Researcher: The surface this binder covers is a patch of helices and neighbouring strands, rich in arginine, on a helix-turn-helix domain-containing protein from Actinomycetes.

The target sequence is: MTTYPPTAPLQDPDLSQELLTVPQVMARLQLGRSAVYDLLRSGQLASITLGRARRIPAHALTDFIRARIEQEAAA

The starting design, a 77-residue minibinder, is: PPEAPEDGLDAPAFLRDVIAALEAGGIDPEVYYRLMDRWGKSPAARRRIDRILNRIEQYDGEEAIEVARRILREAEQ

The predicted pose of the binder on its target:
């Protein structure tokens, strides 16, 4: 019985769920705009450019939060 | 209170800098710091800049430029 669905289902047309704008990152992290740009410049948040818009992958936020938690919980 | 900027922000001039940056490839961190150094001189100015950039940074490429141009026209009214 090999009734696996195709491995490539309909591409999720809402891929923007995984890409955030700077204001969305500000809201998610509860940080000001300059703080977010500091994180982008330092490389602590990964980002990409789509056209002339900067987008932050949602996993970059998860990775940043995890790293910060580990930093503060170090003992 | 003086005529235009109680927050010390010349909004039309700021928006012209933003539009030029968007046309040149967008606002990366280096451009952002340059804008804030030049225009974000007071807490009130920084708050208005944040409100403006919140509107602009919600959009992609040419749409962001058009939004910025609309805000510029509003500020010149």
């Amino acid at each position: 019985m090999t009734t696996y669905p195709p491995t490539a289902p309909l591409q999720d047309p809402d891929l923007s769920q995984e890409l955030l704008t700077v204001p969305q990152v500000m809201a998610r992290l509860q940080l000001g705009r300059s703080a977010v740009y500091d994180l982008l410049r330092s490389g602590q948040l990964a980002s990409i450019t789509l056209g002339r818009a900067r987008r932050i992958p949602a996993h970059a936020l998860t990775d940043f939060i995890r790293a910060r938690i580990e930093q503060e919980a170090a003992a | 209170p003086p005529e235009a900027p109680e927050d010390g922000l010349d909004a039309p001039a700021f928006l012209r800098d933003v539009i030029a940056a968007l046309e040149a490839g967008g606002i990366d961190p280096e451009v952002y710091y340059r804008l804030m150094d030049r225009w974000g001189k007071s807490p009130a100015a920084r708050r208005r800049i944040d409100r403006i950039l919140n509107r602009i940074e919600q959009y992609d490429g040419e749409e962001a430029i058009e939004v910025a141009r609309r805000i510029l026209r509003e500020a010149e009214q």

How do they fit together?

Modeller: Every structure and outcome here is computed, and none is confirmed by experiment. The binder's second helix lays P29, E30, Y32 and Y33 along the target helix carrying R33, S34, Y37 and R41. Its third helix surrounds target R33 with D50, L53, N54 and E57. Each trial is compared with the reference, meaning the best design so far.

Researcher: The first trial combines E23K, G25L, E57D and Y59I. Binder E57 touches target P23, forms a salt bridge with R33 and hydrogen-bonds to Y37, while the others only graze the target between G51 and R55. Is this variant an improvement?

Modeller: No, a large predicted regression, with no reliable placement on the target. The shorter aspartate may fall short of E57's partners, but any of the four mutations could contribute.

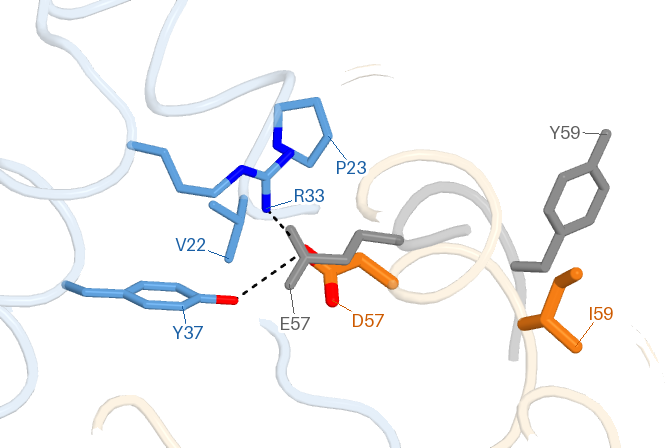
Binder mutations E57D and Y59I near target V22, P23, R33 and Y37, with old side chains gray, new ones orange and target residues blue. The close-ups each come from a single predicted structure, whose polar contacts are dashed; the text goes by what most predictions agree on, which may be fewer bonds.

Researcher: Binder P5 is a loop residue without lasting target contact, and Y33 lies against target Y37, D38 and R41, hydrogen-bonding to D38. Do P5E and Y33F improve complementarity?

Modeller: Yes, predicted binding improves, and both enter the reference. F33 gives up the hydrogen bonding but keeps those neighbours and adds target S34, while binder E57 gains contact with target V22. The ring may matter more than the hydroxyl, although the share due to P5E is unknown.

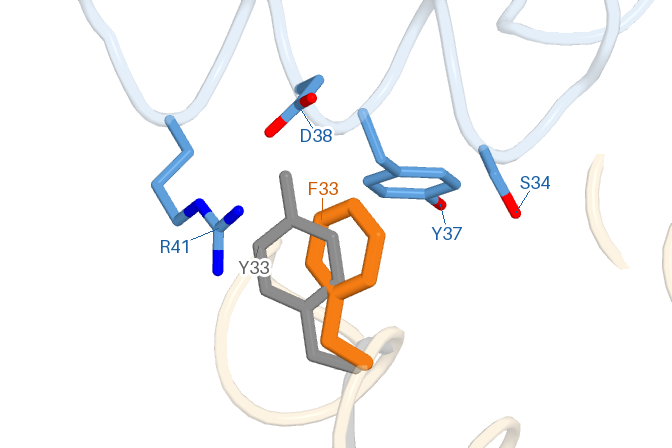
Binder Y33F with target S34, Y37, D38 and R41.

Researcher: What are N54E, E57A, Q58D and Y59F likely to do to binding? Besides E57's contacts, binder N54 now rests against target P23, Q58 brushes it, and Y59 skims target A53 and R55.

Modeller: Likely diminish it greatly. No dependable complex emerges. Alanine cannot pair with target R33, and the new acids may suit the nonpolar P23 poorly, but these effects are not separated.

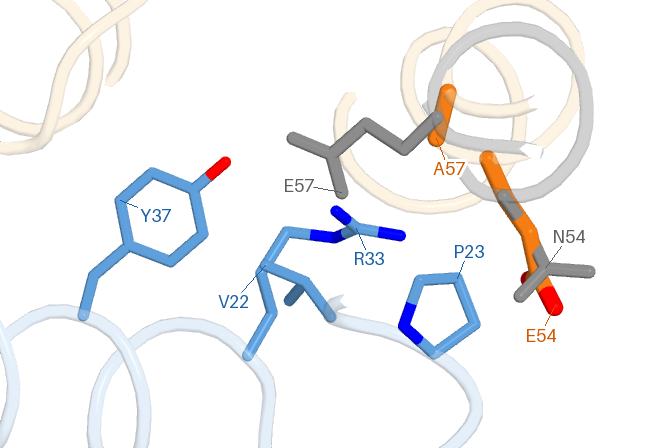
Binder E57A and N54E with target V22, P23, R33 and Y37.

Researcher: Binder L53, in the third helix, leans on target R33. Does L53D make this a better binder?

Modeller: No, a far worse one in the prediction, and its position becomes uncertain. An acid beside arginine sounds attractive, but arginine also has a hydrocarbon stem and a flat face, which leucine probably covers in a way aspartate cannot.

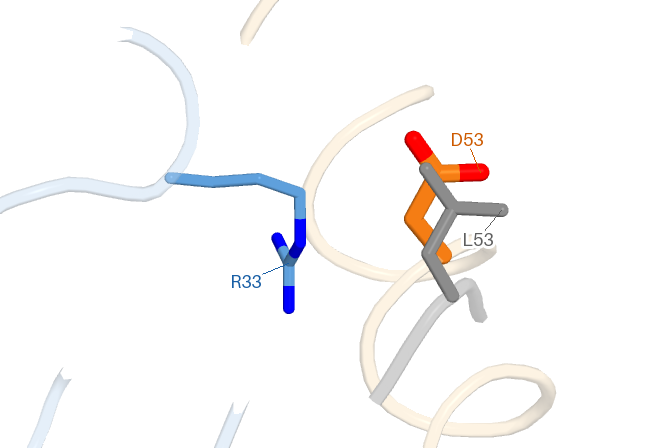
Binder L53D beside target R33.

Researcher: Take E23W, I27Y, L53Y and E57F. Binder L53 and E57 flank target R33, E23 grazes target R52, and I27 lightly meets target Y37 and R54. Upgrade or downgrade?

Modeller: A steep predicted downgrade, without a trustworthy binding arrangement. The rings may crowd target R33 while removing one of its charge partners, though no single mutation can be blamed.

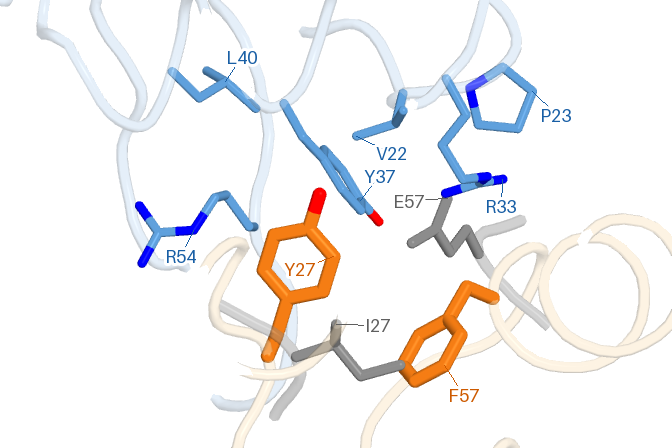
Binder E57F and I27Y with target V22, P23, R33, Y37, L40 and R54.

Researcher: Binder E57 sits against target V22, P23 and Y37, with polar bonds to R33 and Y37. Does E57R alone represent an improvement?

Modeller: No, a large computed regression, and the binder finds no convincing position. This isolates position 57 as important. The likely reason is that a longer, positive side chain faces target R33 where a carboxylate paired with it.

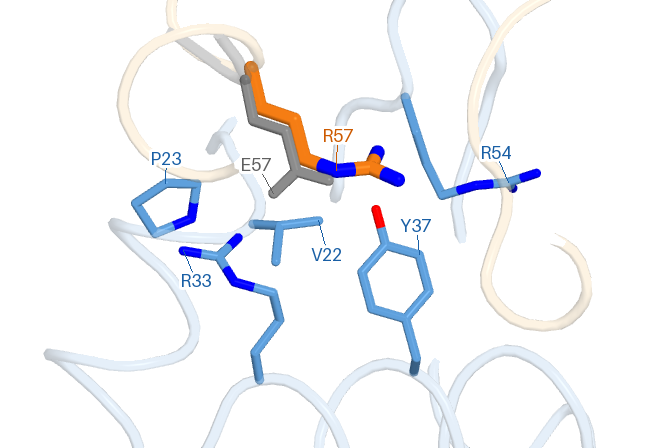
Binder E57R laid onto the earlier design's pose, with target V22, P23, R33, Y37 and R54.

Researcher: Binder Y32 contacts target R33, S34 and Y37 and hydrogen-bonds to S34, while E62, in the fourth helix, forms a salt bridge with target R52. Do Y32Q and E62S improve the fit?

Modeller: No, modelled binding worsens. Q32 still meets target R33 and Y37 but loses S34, and S62 makes no lasting contact. Elsewhere, binder E23 gains a backbone hydrogen bond with target R52, D50 loses one with target R33, and E57 parts from target V22. Either mutation's lost polar contacts could explain the decline.

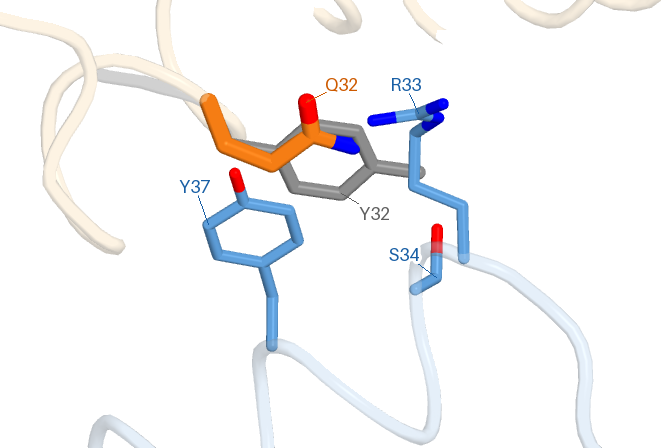
Binder Y32Q with target R33, S34 and Y37.

Researcher: Binder E23, in the first helix, only brushes target R52. What's E23Y likely to do to binding?

Modeller: Likely nothing, so the reference keeps E23. Tyrosine meets R52 just as lightly, suggesting that this edge position needs no negative charge and gains little from a ring.

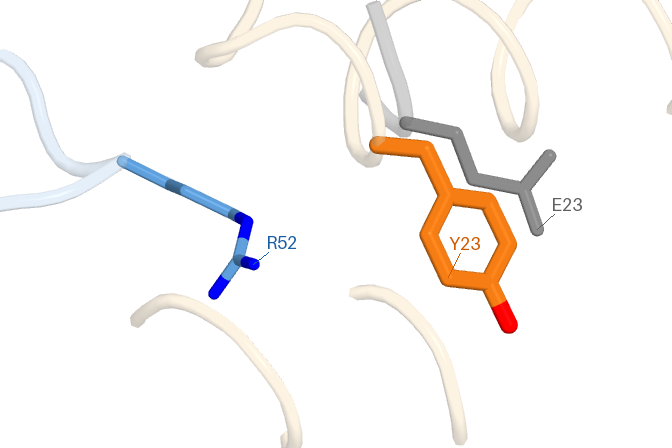
Binder E23Y beside target R52.

Researcher: Binder I65, in the fourth helix, rests against target R52. Does I65W make this a better binder?

Modeller: No, it's predicted to be no different, and I65 stays. Tryptophan holds no consistent contact with the target, so the packing at this position appears dispensable.

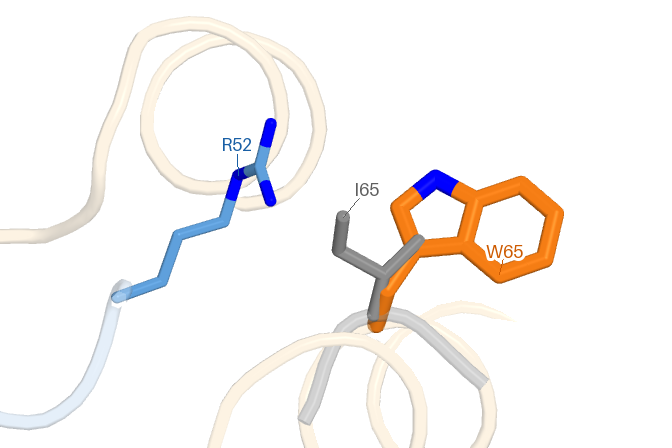
Binder I65W beside target R52.

Researcher: F33H changes the binder ring lying over target S34, Y37, D38 and R41, and E57L changes the acid bonded to target R33 and Y37. Is the pair an upgrade or a downgrade?

Modeller: A large downgrade in the prediction, leaving no interface certain enough to describe. Leucine cannot make the glutamate's polar bonds, and histidine is smaller and more polar than phenylalanine. Either may be costly.

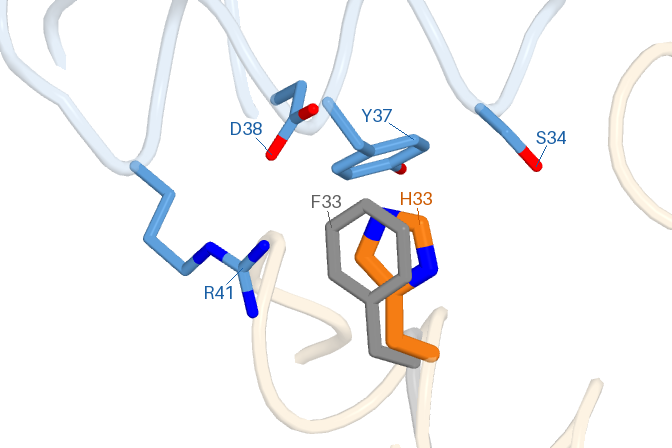
Binder F33H laid onto the earlier design's pose, with target S34, Y37, D38 and R41.

Researcher: Binder L22, in the first helix, has a backbone hydrogen bond with target R52, and F33 covers that same helical patch. Is L22E with F33K an improvement?

Modeller: No, a severe predicted regression, with the binder's placement unresolved. Lysine removes the ring and may repel target R41, while glutamate might disturb the binder's own packing. The trial cannot distinguish these explanations.

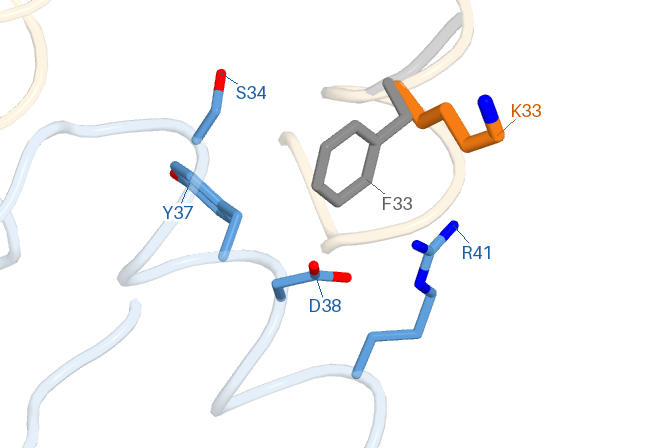
Binder F33K laid onto the earlier design's pose, with target S34, Y37, D38 and R41.

Researcher: Binder D50, in the third helix, holds target R33 through a salt bridge and a backbone hydrogen bond. Does D50S improve complementarity?

Modeller: No, predicted binding worsens. Serine keeps the backbone bond and offers a side-chain hydrogen bond to R33, but the salt bridge is gone. A neutral partner apparently cannot fully replace the charge.

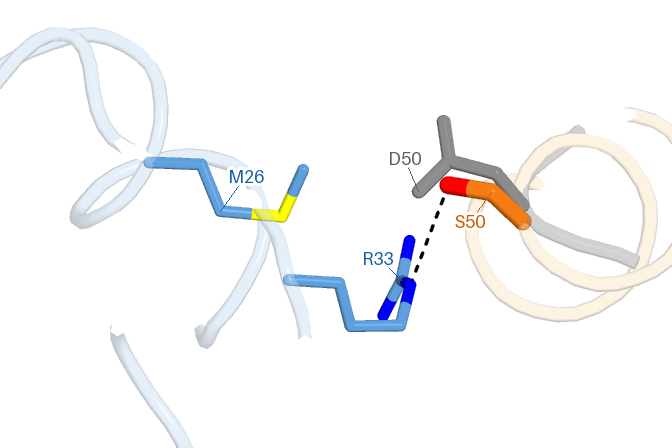
Binder D50S with target M26 and R33.

Researcher: What are I27M, P29F, E57Q and Q58Y likely to do? Binder P29 nestles against target Y37, L40 and R41, E57 bonds to target R33 and Y37, and binder I27 and Q58 make only glancing contacts.

Modeller: Likely diminish binding sharply. No credible docking results. Glutamine has glutamate's size without its charge, which fits a need for an acid at 57, but the bulk of F29 or the other mutations could also be responsible.

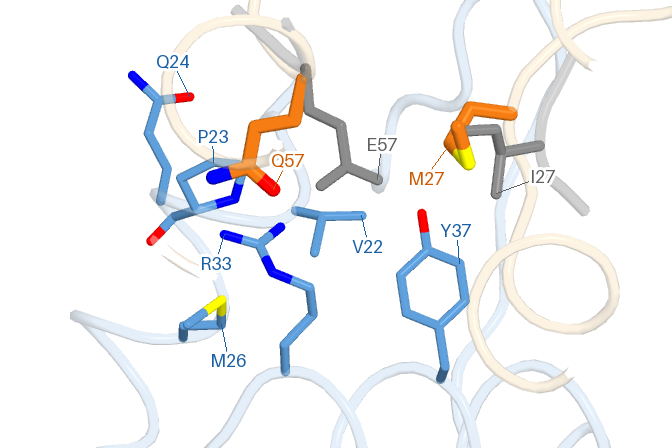
Binder E57Q and I27M laid onto the earlier design's pose, with target V22, P23, Q24, M26, R33 and Y37.

Researcher: P1, at the binder's amino terminus, has no regular contact with the target. Does P1G make this a better binder?

Modeller: Yes, in the prediction it does, and G1 joins the reference. Glycine makes no regular contact either, and binder N54 stops touching target P23. The contacts don't explain this gain.

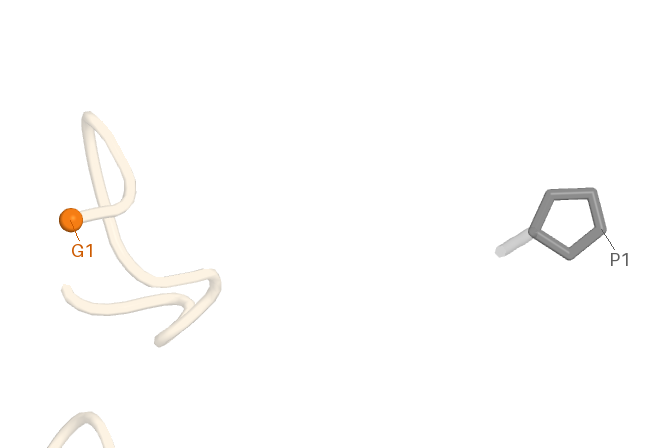
Binder P1G, with the old binder laid onto the new pose and no target residue near enough to draw.

Researcher: Neither binder E6, in the opening loop, nor W39, in the second helix, consistently reaches the target. Is E6D with W39F an upgrade or a downgrade?

Modeller: Neither; a predicted sideways move, and the reference stands. Both replacements stay off the interface and keep the character of the old residue, which probably accounts for it.

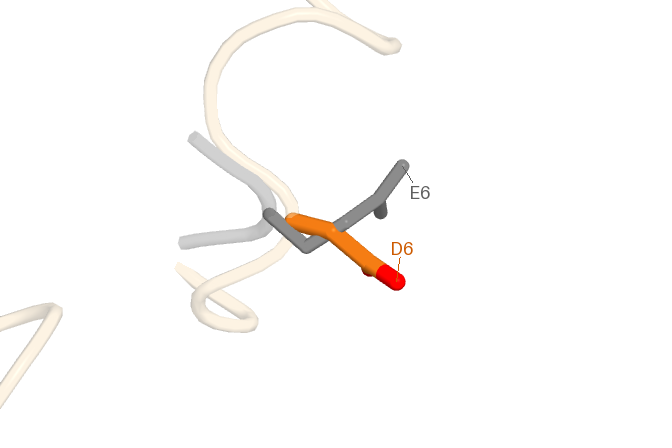
Binder E6D, with no target residue close enough to draw.

Researcher: Now E6D comes with V31T, in the binder's second helix, where valine also lacks a lasting target contact. Is this an improvement?

Modeller: No; computed binding is neither better nor worse, so this pair is not adopted. D6 and T31 don't engage the target, and such modest changes seem to be tolerated there.

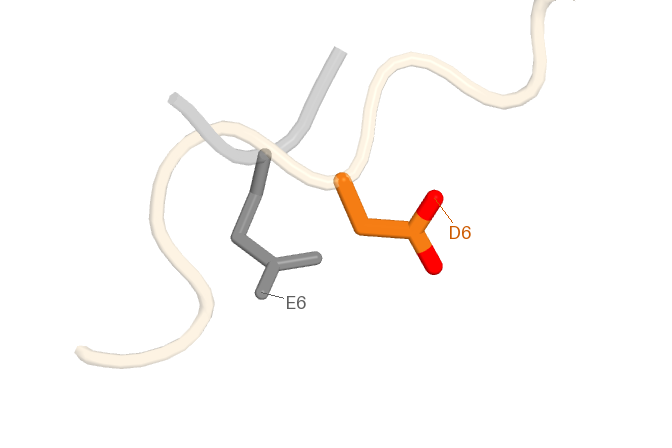
The binder's E6D site, with no target residue within drawing range.

Researcher: Consider L15A, V31T, G40A and D60P. The first three positions make no regular target contact, while D60, in the loop after the binder's third helix, forms a salt bridge with target R55. Do they improve complementarity?

Modeller: Yes, predicted binding improves, and all four are carried forward. P60 gives up the salt bridge and only skims target G51, A53 and R55, while binder R46 gains a hydrogen bond to target S34. Proline at 60 and alanine at 40 may stiffen their loops helpfully, but no mutation can be credited alone.

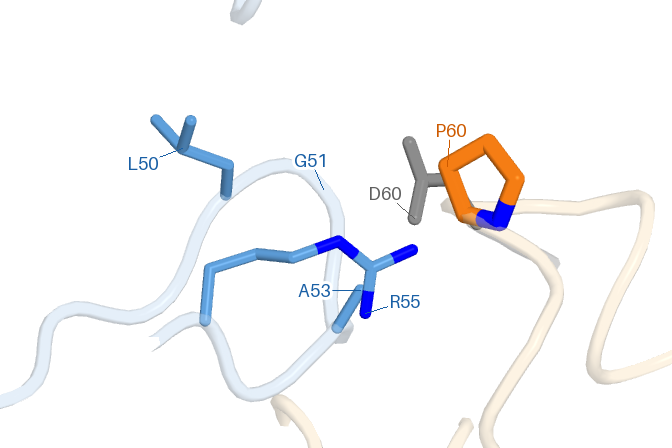
Binder D60P with target L50, G51, A53 and R55.

Researcher: Binder P29, early in the second helix, sits against target Y37, L40 and R41, and binder R46 has that bond to target S34. Is P29L with R46D an upgrade or a downgrade?

Modeller: A large predicted downgrade. L29 keeps proline's neighbours and adds target R54, but D46 loses S34. Binder E30, F33 and E57 also lose their packing against target R41, S34 and V22, respectively. Leucine's bulk, the charge reversal or both may shift the binder enough to loosen the wider interface.

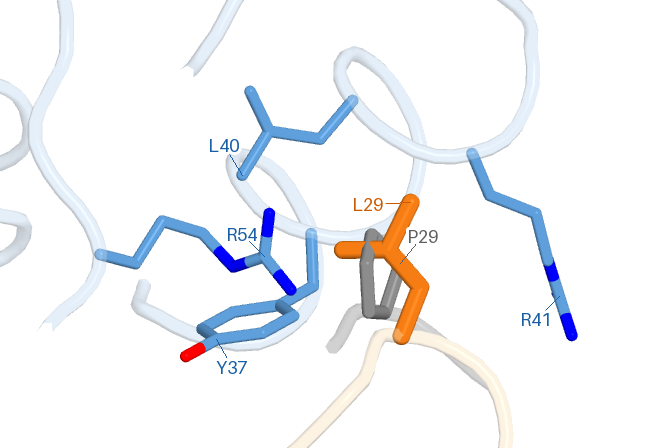
Binder P29L with target Y37, L40, R41 and R54.

Researcher: Which design comes out best overall?

Modeller: The one carrying P1G, P5E, L15A, V31T, Y33F, G40A and D60P. It is predicted to bind far better than the start, with a confidently modelled interface.

Its sequence is: GPEAEEDGLDAPAFARDVIAALEAGGIDPETYFRLMDRWAKSPAARRRIDRILNRIEQYPGEEAIEVARRILREAEQ

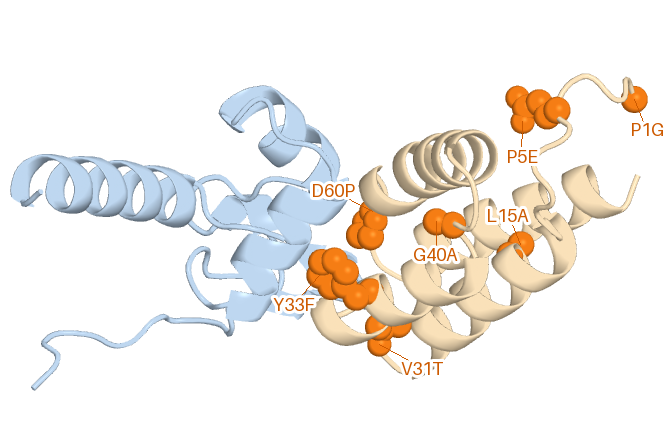
The whole final complex, with the target pale blue, the binder pale orange and side chains that differ from the start as orange spheres.

Researcher: So what does this target want from a binder?

Modeller: The predictions favor surrounding target R33 with acids at binder positions 50 and 57 and a leucine at 53, each supported by a single mutation. E57 also reaches target V22, P23 and Y37, and every variant replacing it fares far worse.

Along the target helix from S34 to R41, they favor a compact P29, a hydrogen-bonding aromatic Y32 and a nonpolar ring at F33, with binder R46 bonding to target S34 and E30 lying against target R41. Those preferences are less certain, since they rest on combined mutations and E30 is never varied.

At the edge, binder L22 and G61 make backbone hydrogen bonds with target R52 and G51, respectively. Binder positions 23 and 65 each tolerate an aromatic replacement, and the salt bridge to target R55 appears optional.

The predictions argue against removing or reversing the negative charges around target R33, putting an acid where leucine covers it, and combinations that add bulk to the central contacts or put polar side chains at binder positions 32 and 33.